User: A tryptophan stands out from a helix of my target, a DUF1896 domain-containing protein from Xanthocytophaga, and a 73-residue helical minibinder is modelled against it.

The target is: MHVQDVLIPKLWRYISENNPDLLATLQQEGITTTYFLEKARIAESLARQLQAQCKPTYFIEEQCLNAMTSDLRPSRFNYLKAILEEEFESDYQRLSNSNLLTYEVINLIEFCQIVFEEFSFSEATEDSLPLRNAIIGNIQMYWDSTK

The starting binder is: MSEEEKEEKEKEEAKKEIRKAKIEIAEKVKDPKERAKLLLELFMAGLPVLSAEELIKLYEEVNKELEEKRKKQ

Computed backbone of the complex, before any changes:
Amino acid sequence: MHVQDVLIPKLWRYISENNPDLLATLQQEGITTTYFLEKARIAESLARQLQAQCKPTYFIEEQCLNAMTSDLRPSRFNYLKAILEEEFESDYQRLSNSNLLTYEVINLIEFCQIVFEEFSFSEATEDSLPLRNAIIGNIQMYWDSTK
Amino acid sequence: MSEEEKEEKEKEEAKKEIRKAKIEIAEKVKDPKERAKLLLELFMAGLPVLSAEELIKLYEEVNKELEEKRKKQ
Repeated sequence: MHVQDVLIPKLWRYISENNPDLLATLQQEGITTTYFLEKARIAESLARQLQAQCKPTYFIEEQCLNAMTSDLRPSRFNYLKAILEEEFESDYQRLSNSNLLTYEVINLIEFCQIVFEEFSFSEATEDSLPLRNAIIGNIQMYWDSTK
Repeated sequence: MSEEEKEEKEKEEAKKEIRKAKIEIAEKVKDPKERAKLLLELFMAGLPVLSAEELIKLYEEVNKELEEKRKKQ
């Protein structure tokens, strides 16, 4: 199956860029293979369906990747990274220039876990101003506690 | 041989072996589930020597070569 050949590097790149906290957890717990194979099973089912409809290859690959990653959206990593860029620009640039941005944002995800859970962070709540203000406050507390 | 030359030689040998194995899987393994498993296990086996970025690029390069070969058939 052509689709299976391309999906592993695509999924790895997606998770590395959008959910590196998940990748770190999968590697730490030793379940990376199990996770990727379950996603590959979902992709196989969808690819077979779309191939039967004579869809072009690029569309099938895109839909399969979207299906494999639908439960990863919205990304806490991307959310925090955007707030750092918008509200803490000097810290953002410093971390980016020293190649520490990904590492620190993963730490921030853990530090902000209770806030994400209290607001039930999801597509429905990602634009919440109370959530945003609570996260900004938590980032400031994080800086104060590590400096 | 310097440590830098030894490391680079080790990376090049790994790339050659992974490239060969990936092509073999693509040509000989037809079951989608077994194919995905072998490709993932091969990817994971490369991580001690190659970075994830290097492995992704290598997989993409081999995939392009295999697709070009298929189109000419």

How do they meet?

Reply: The binder's second and third helices surround that tryptophan, target Trp12. Structures and outcomes alike are computed here, so every verdict comes from a model and none from an experiment. Each trial is compared with the current lead, initially your starting binder.

User: Binder Arg70, on helix 3, has no lasting contact with the target. Would R70K make a stronger or weaker binder?

Reply: Far weaker, by prediction. The variant cannot be placed reliably on the target, which the contacts do not explain.

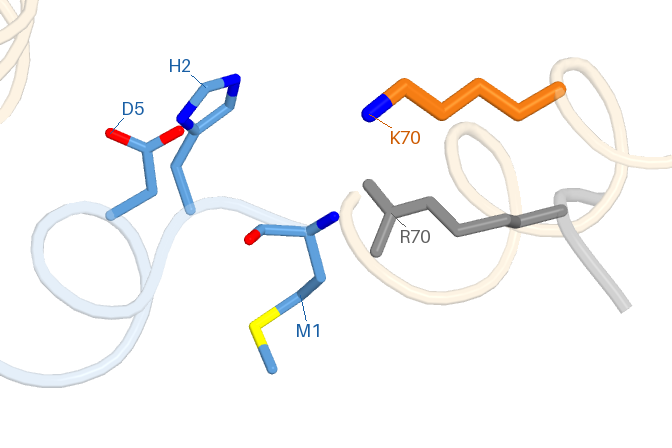
R70K near target Met1, His2 and Asp5, with the old side chain gray, the new one orange and target residues blue. Only one of the repeated predictions is pictured each time, with dashes for its possible hydrogen bonds; the text follows the consensus of the predictions, so the two can differ.

User: Binder Lys37 rests against target Leu37, and binder Ile56 against target Pro9, Trp12 and Arg13. Any binding penalty from K37M with I56W?

Reply: Yes, a large predicted penalty, with no dependable binding arrangement. Tryptophan may be too bulky for the space Ile56 fills, though either replacement could be responsible.

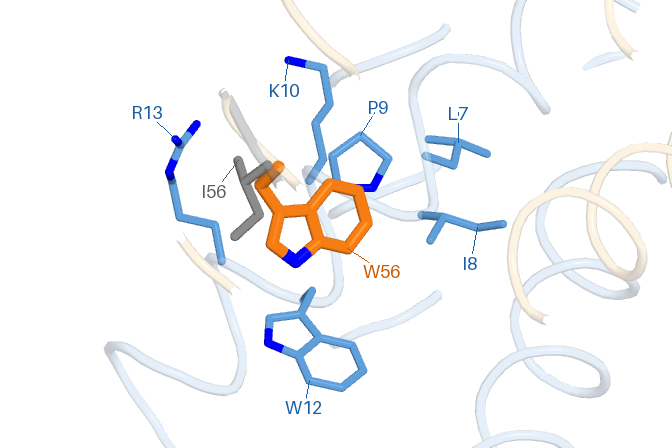
I56W overlaid on the earlier pose, beside target Pro9, Trp12 and Arg13.

User: Binder Leu39, on helix 2, touches target Asp5, while binder Tyr59, on helix 3, covers target Pro9. Should I expect L39I with Y59F to leave binding intact, or change it?

Reply: Expect a change for the better, and this becomes the current lead. Ile39 touches target Asp5 and Ile8, and Phe59 stays on Pro9. Binder Lys22 gains a salt bridge to Asp5 and binder Phe43 reaches Pro9, although some packing elsewhere is lost. The binder may sit more favorably around Asp5, but neither replacement can be credited alone.

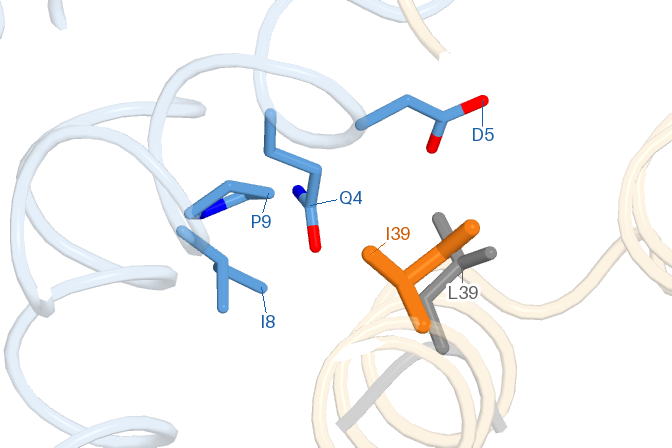
L39I beside target Gln4, Asp5, Ile8 and Pro9.

User: On helix 3, binder Asn63 grazes target His2, Asp5 and Val6, and binder Glu67 grazes target Met1. Is N63Q with E67Q deleterious to binding?

Reply: Yes, it is predicted to be. Gln63 hydrogen-bonds to the backbone of His2 and Gln67 still only brushes Met1, so the contacts offer no clear reason.

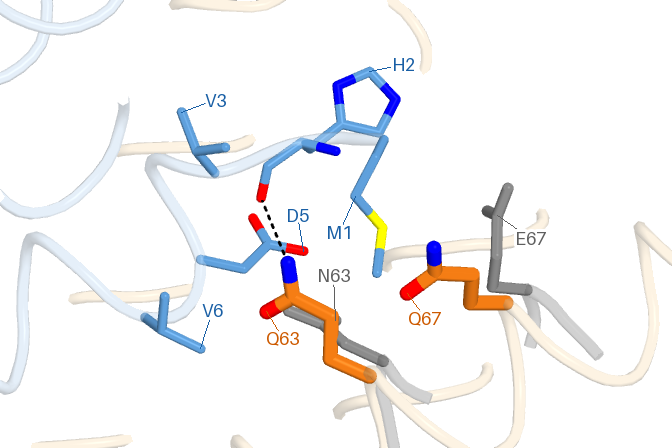
N63Q and E67Q near target Met1, His2, Asp5 and Val6.

User: Binder Leu40, on helix 2, nestles among target Ile8, Thr33 and Phe36. Is L40G better, worse or the same as the current lead?

Reply: Far worse in the prediction, which finds no convincing complex. Glycine probably leaves that largely hydrophobic patch uncovered, and it may also loosen the helix.

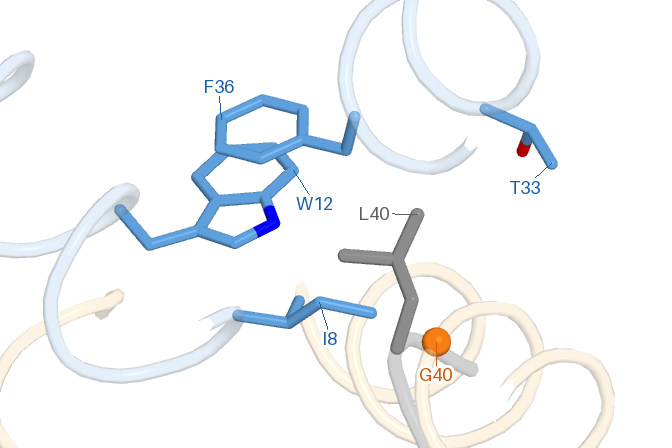
L40G among target Ile8, Trp12, Thr33 and Phe36.

User: Binder Glu60, on helix 3, touches target Val6 and pairs with target Lys10, but lies near the like charge of target Glu61. How does E60I change binding?

Reply: It erodes predicted binding. Ile60 retains only the Val6 contact, suggesting that the salt bridge is worth more than relief from the repulsion.

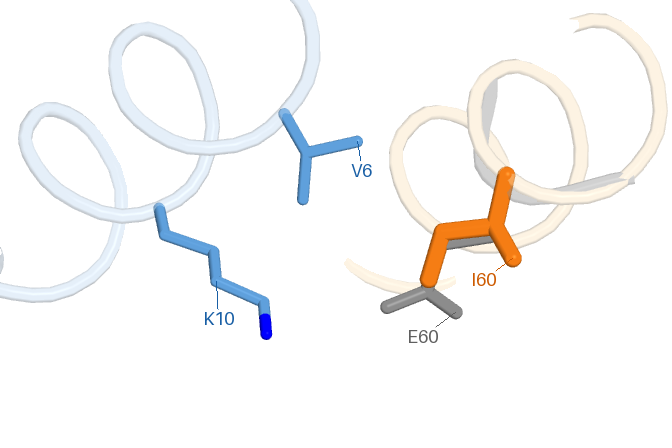
E60I beside target Val6 and Lys10.

User: Binder Lys22, on helix 1, forms a salt bridge with target Asp5, while binder Leu66 has no consistent partner. Would K22R with L66I bind more strongly or more weakly?

Reply: Much more weakly, as modelled. Arg22 hardly contacts Asp5, Ile66 finds no partner either, and binder Ile56 slips off target Pro9. Losing the salt bridge is a plausible cause, since keeping a charge need not keep its geometry, but the two replacements are not separated.

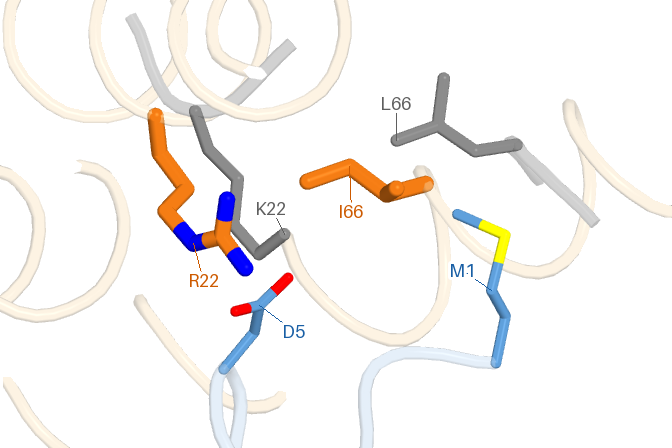
K22R and L66I with target Met1 and Asp5.

User: Binder Arg35, on helix 2, also forms a salt bridge with target Asp5. Any penalty from R35L?

Reply: Yes, a heavy one is predicted, and the binder's placement becomes uncertain. Leucine cannot pair with a carboxylate, so the replacement probably removes an anchor.

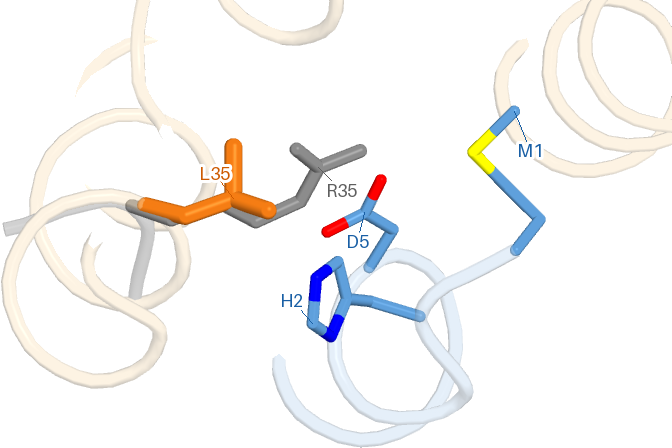
R35L overlaid on the earlier pose, near target Met1, His2 and Asp5.

User: Binder Ile56 lies against target Pro9, Lys10 and Arg13, and binder Glu60 against target Val6 and Lys10. Should I expect I56M with E60M to leave binding intact?

Reply: No, expect a large change for the worse. No reliable complex emerges. Flexible methionines may replace neither the compact packing of isoleucine nor the charge of glutamate, though their separate costs are unknown.

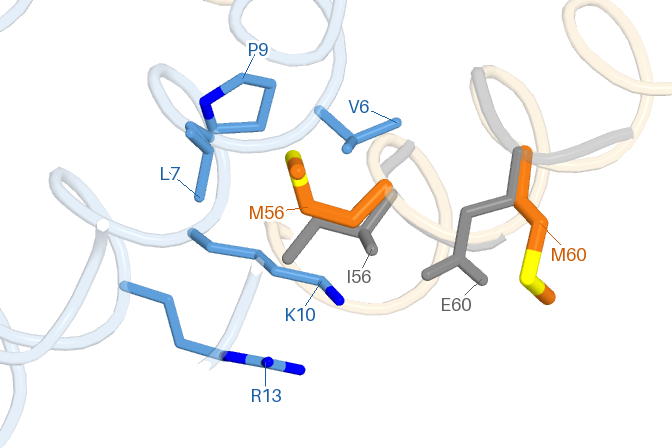
I56M and E60M overlaid on the earlier pose, beside target Val6, Pro9, Lys10 and Arg13.

User: Binder Phe59 sits on target Pro9, next to the bridge from binder Glu60 to target Lys10. Is F59Y with E60S deleterious?

Reply: Yes, strongly so in the prediction. Tyr59 still covers Pro9, but Ser60 makes no persistent contact. The loss of Glu60's interactions probably matters, and the return to tyrosine may contribute.

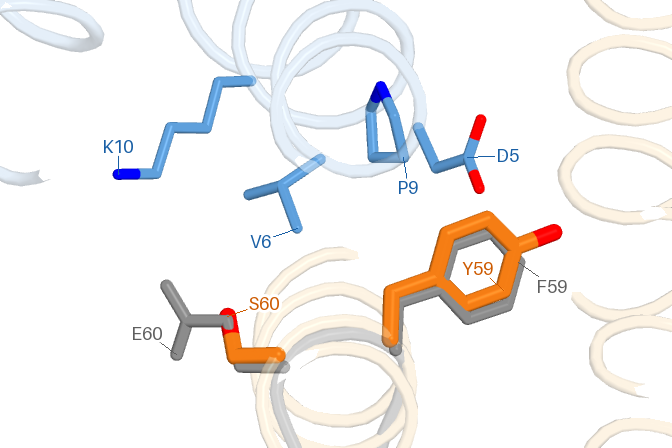
F59Y and E60S beside target Asp5, Val6, Pro9 and Lys10.

User: Returning to binder Arg35 and its bridge to target Asp5, is R35N better, worse or the same as the current lead?

Reply: It is computed to be far worse. Asn35 touches target His2 instead, and binder Val29 and Lys30 gain backbone hydrogen bonds to that histidine. These apparently cannot make up for the salt bridge, which both replacements at position 35 remove.

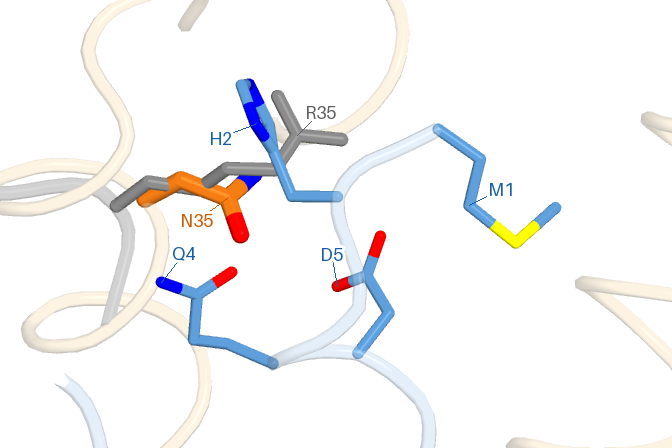
R35N near target Met1, His2, Gln4 and Asp5.

User: Binder Lys33, on helix 2, only skims target Leu37. How does K33E change binding?

Reply: It greatly boosts predicted binding, and joins L39I and Y59F in the current lead. Glu33 forms a salt bridge with target Arg41, while binder Ile39 loses its contact with target Ile8. The charge reversal likely turns a poor neighbor for that arginine into a partner.

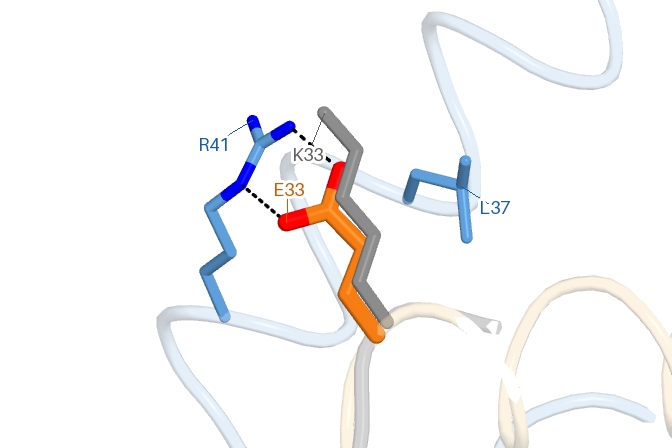
K33E beside target Leu37 and Arg41.

User: Binder Lys22 and Ile39 both touch target Asp5, the lysine through a salt bridge. Would K22E with I39V give a stronger or weaker binder?

Reply: A far weaker one is predicted. Val39 touches target Asp5 and Pro9, while Glu22 puts a negative charge beside Asp5. Trading attraction for repulsion is the likelier cause, although valine's share is not isolated.

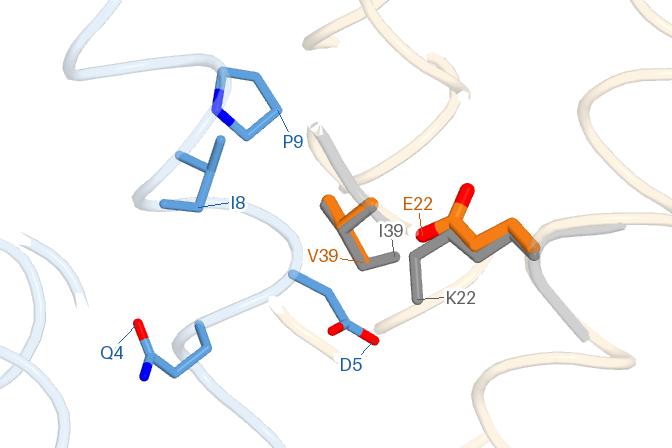
I39V and K22E with target Gln4, Asp5, Ile8 and Pro9.

User: Binder Leu40 contacts target Ile8, Thr33 and Phe36, and binder Leu47, further along helix 2, leans on target Trp12. Any penalty from L40Y with L47Y?

Reply: Yes, a severe computed penalty, leaving no trustworthy placement. Tyrosine may be too large or too polar for one or both positions.

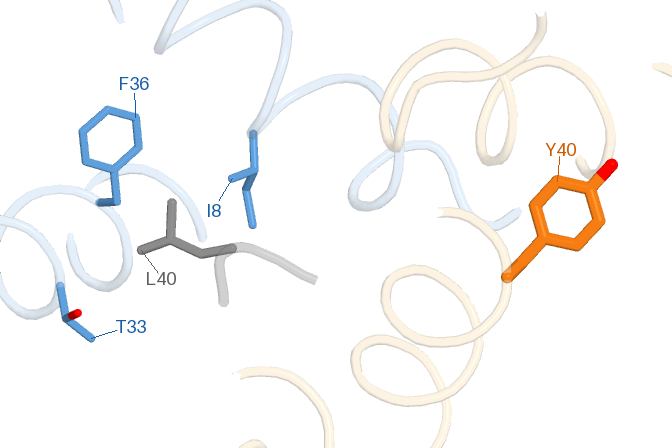
L40Y overlaid on the earlier pose, among target Ile8, Thr33 and Phe36.

User: Binder Phe59 covers target Pro9, and binder Arg70 now brushes target His2. Should I expect F59T with R70N to preserve binding, or change it?

Reply: Expect a change for the worse. Thr59 touches target Asp5 and Val6 instead of Pro9, Asn70 has no regular contact, and binder Lys22 loses its bridge to Asp5. Removing the ring may shift the binder, but R70N could also play a part.

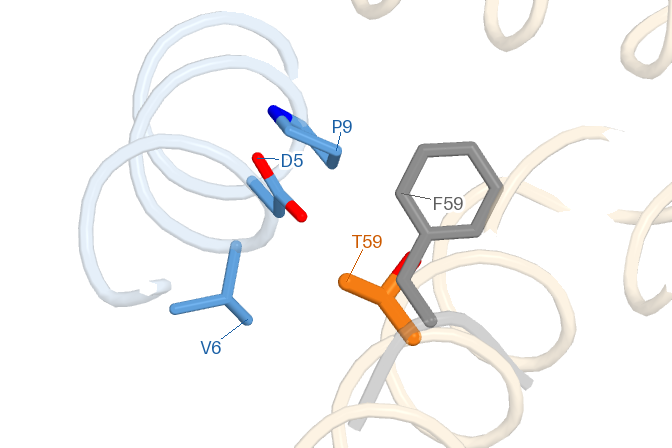
F59T beside target Asp5, Val6 and Pro9.

User: In the current lead, binder Asn63 hydrogen-bonds to the backbone of target His2. Is N63D deleterious?

Reply: Yes, according to the prediction. Asp63 loses that bond and sits close to target Asp5, and binder Glu60 loses its bridge to target Lys10. Repulsion between the two aspartates is a likely reason.

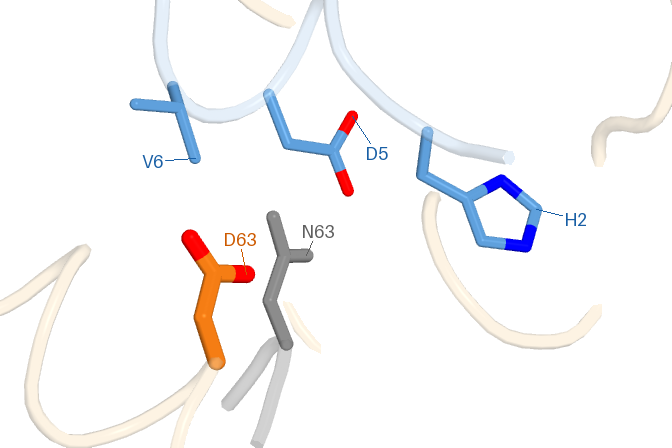
N63D near target His2, Asp5 and Val6.

User: Which design comes out best overall?

Reply: The one carrying K33E, L39I and Y59F. It is predicted to bind far better than the start, with a confidently modelled interface.

Its sequence is: MSEEEKEEKEKEEAKKEIRKAKIEIAEKVKDPEERAKLILELFMAGLPVLSAEELIKLFEEVNKELEEKRKKQ

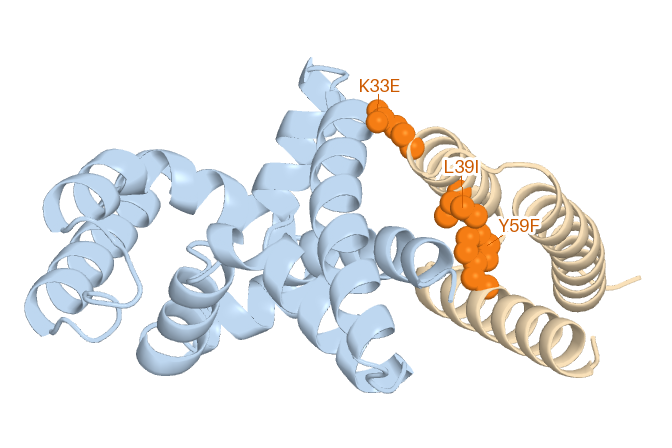
The whole final complex, with the target pale blue, the binder pale orange and side chains that differ from the start as orange spheres.

User: What does this target want from a binder?

Reply: The predictions favor a hydrophobic center bordered by matched charges. In the center, binder Leu40 fits against target Ile8, Thr33 and Phe36, and binder Phe43, Met44 and Leu47 surround target Trp12. Binder Ile56 and Phe59 cover target Pro9. Binder Ile39 and Phe59 are favored as a pair.

Around that center, target Asp5 is best met by binder Lys22 and Arg35, target Arg41 by binder Glu33, and target Lys10 by binder Glu60. Binder Glu53 also pairs with target Arg13, though no trial tests it, and the neutral binder Asn63 suits the backbone of target His2.

The predictions disfavor acidic side chains near target Asp5, uncharged ones at binder positions 35 and 60, and glycine at 40. Large aromatics at binder positions 40, 47 and 56 also look risky, though that evidence comes from paired replacements. Even a conservative replacement away from the main contacts, such as R70K, can carry a large predicted cost.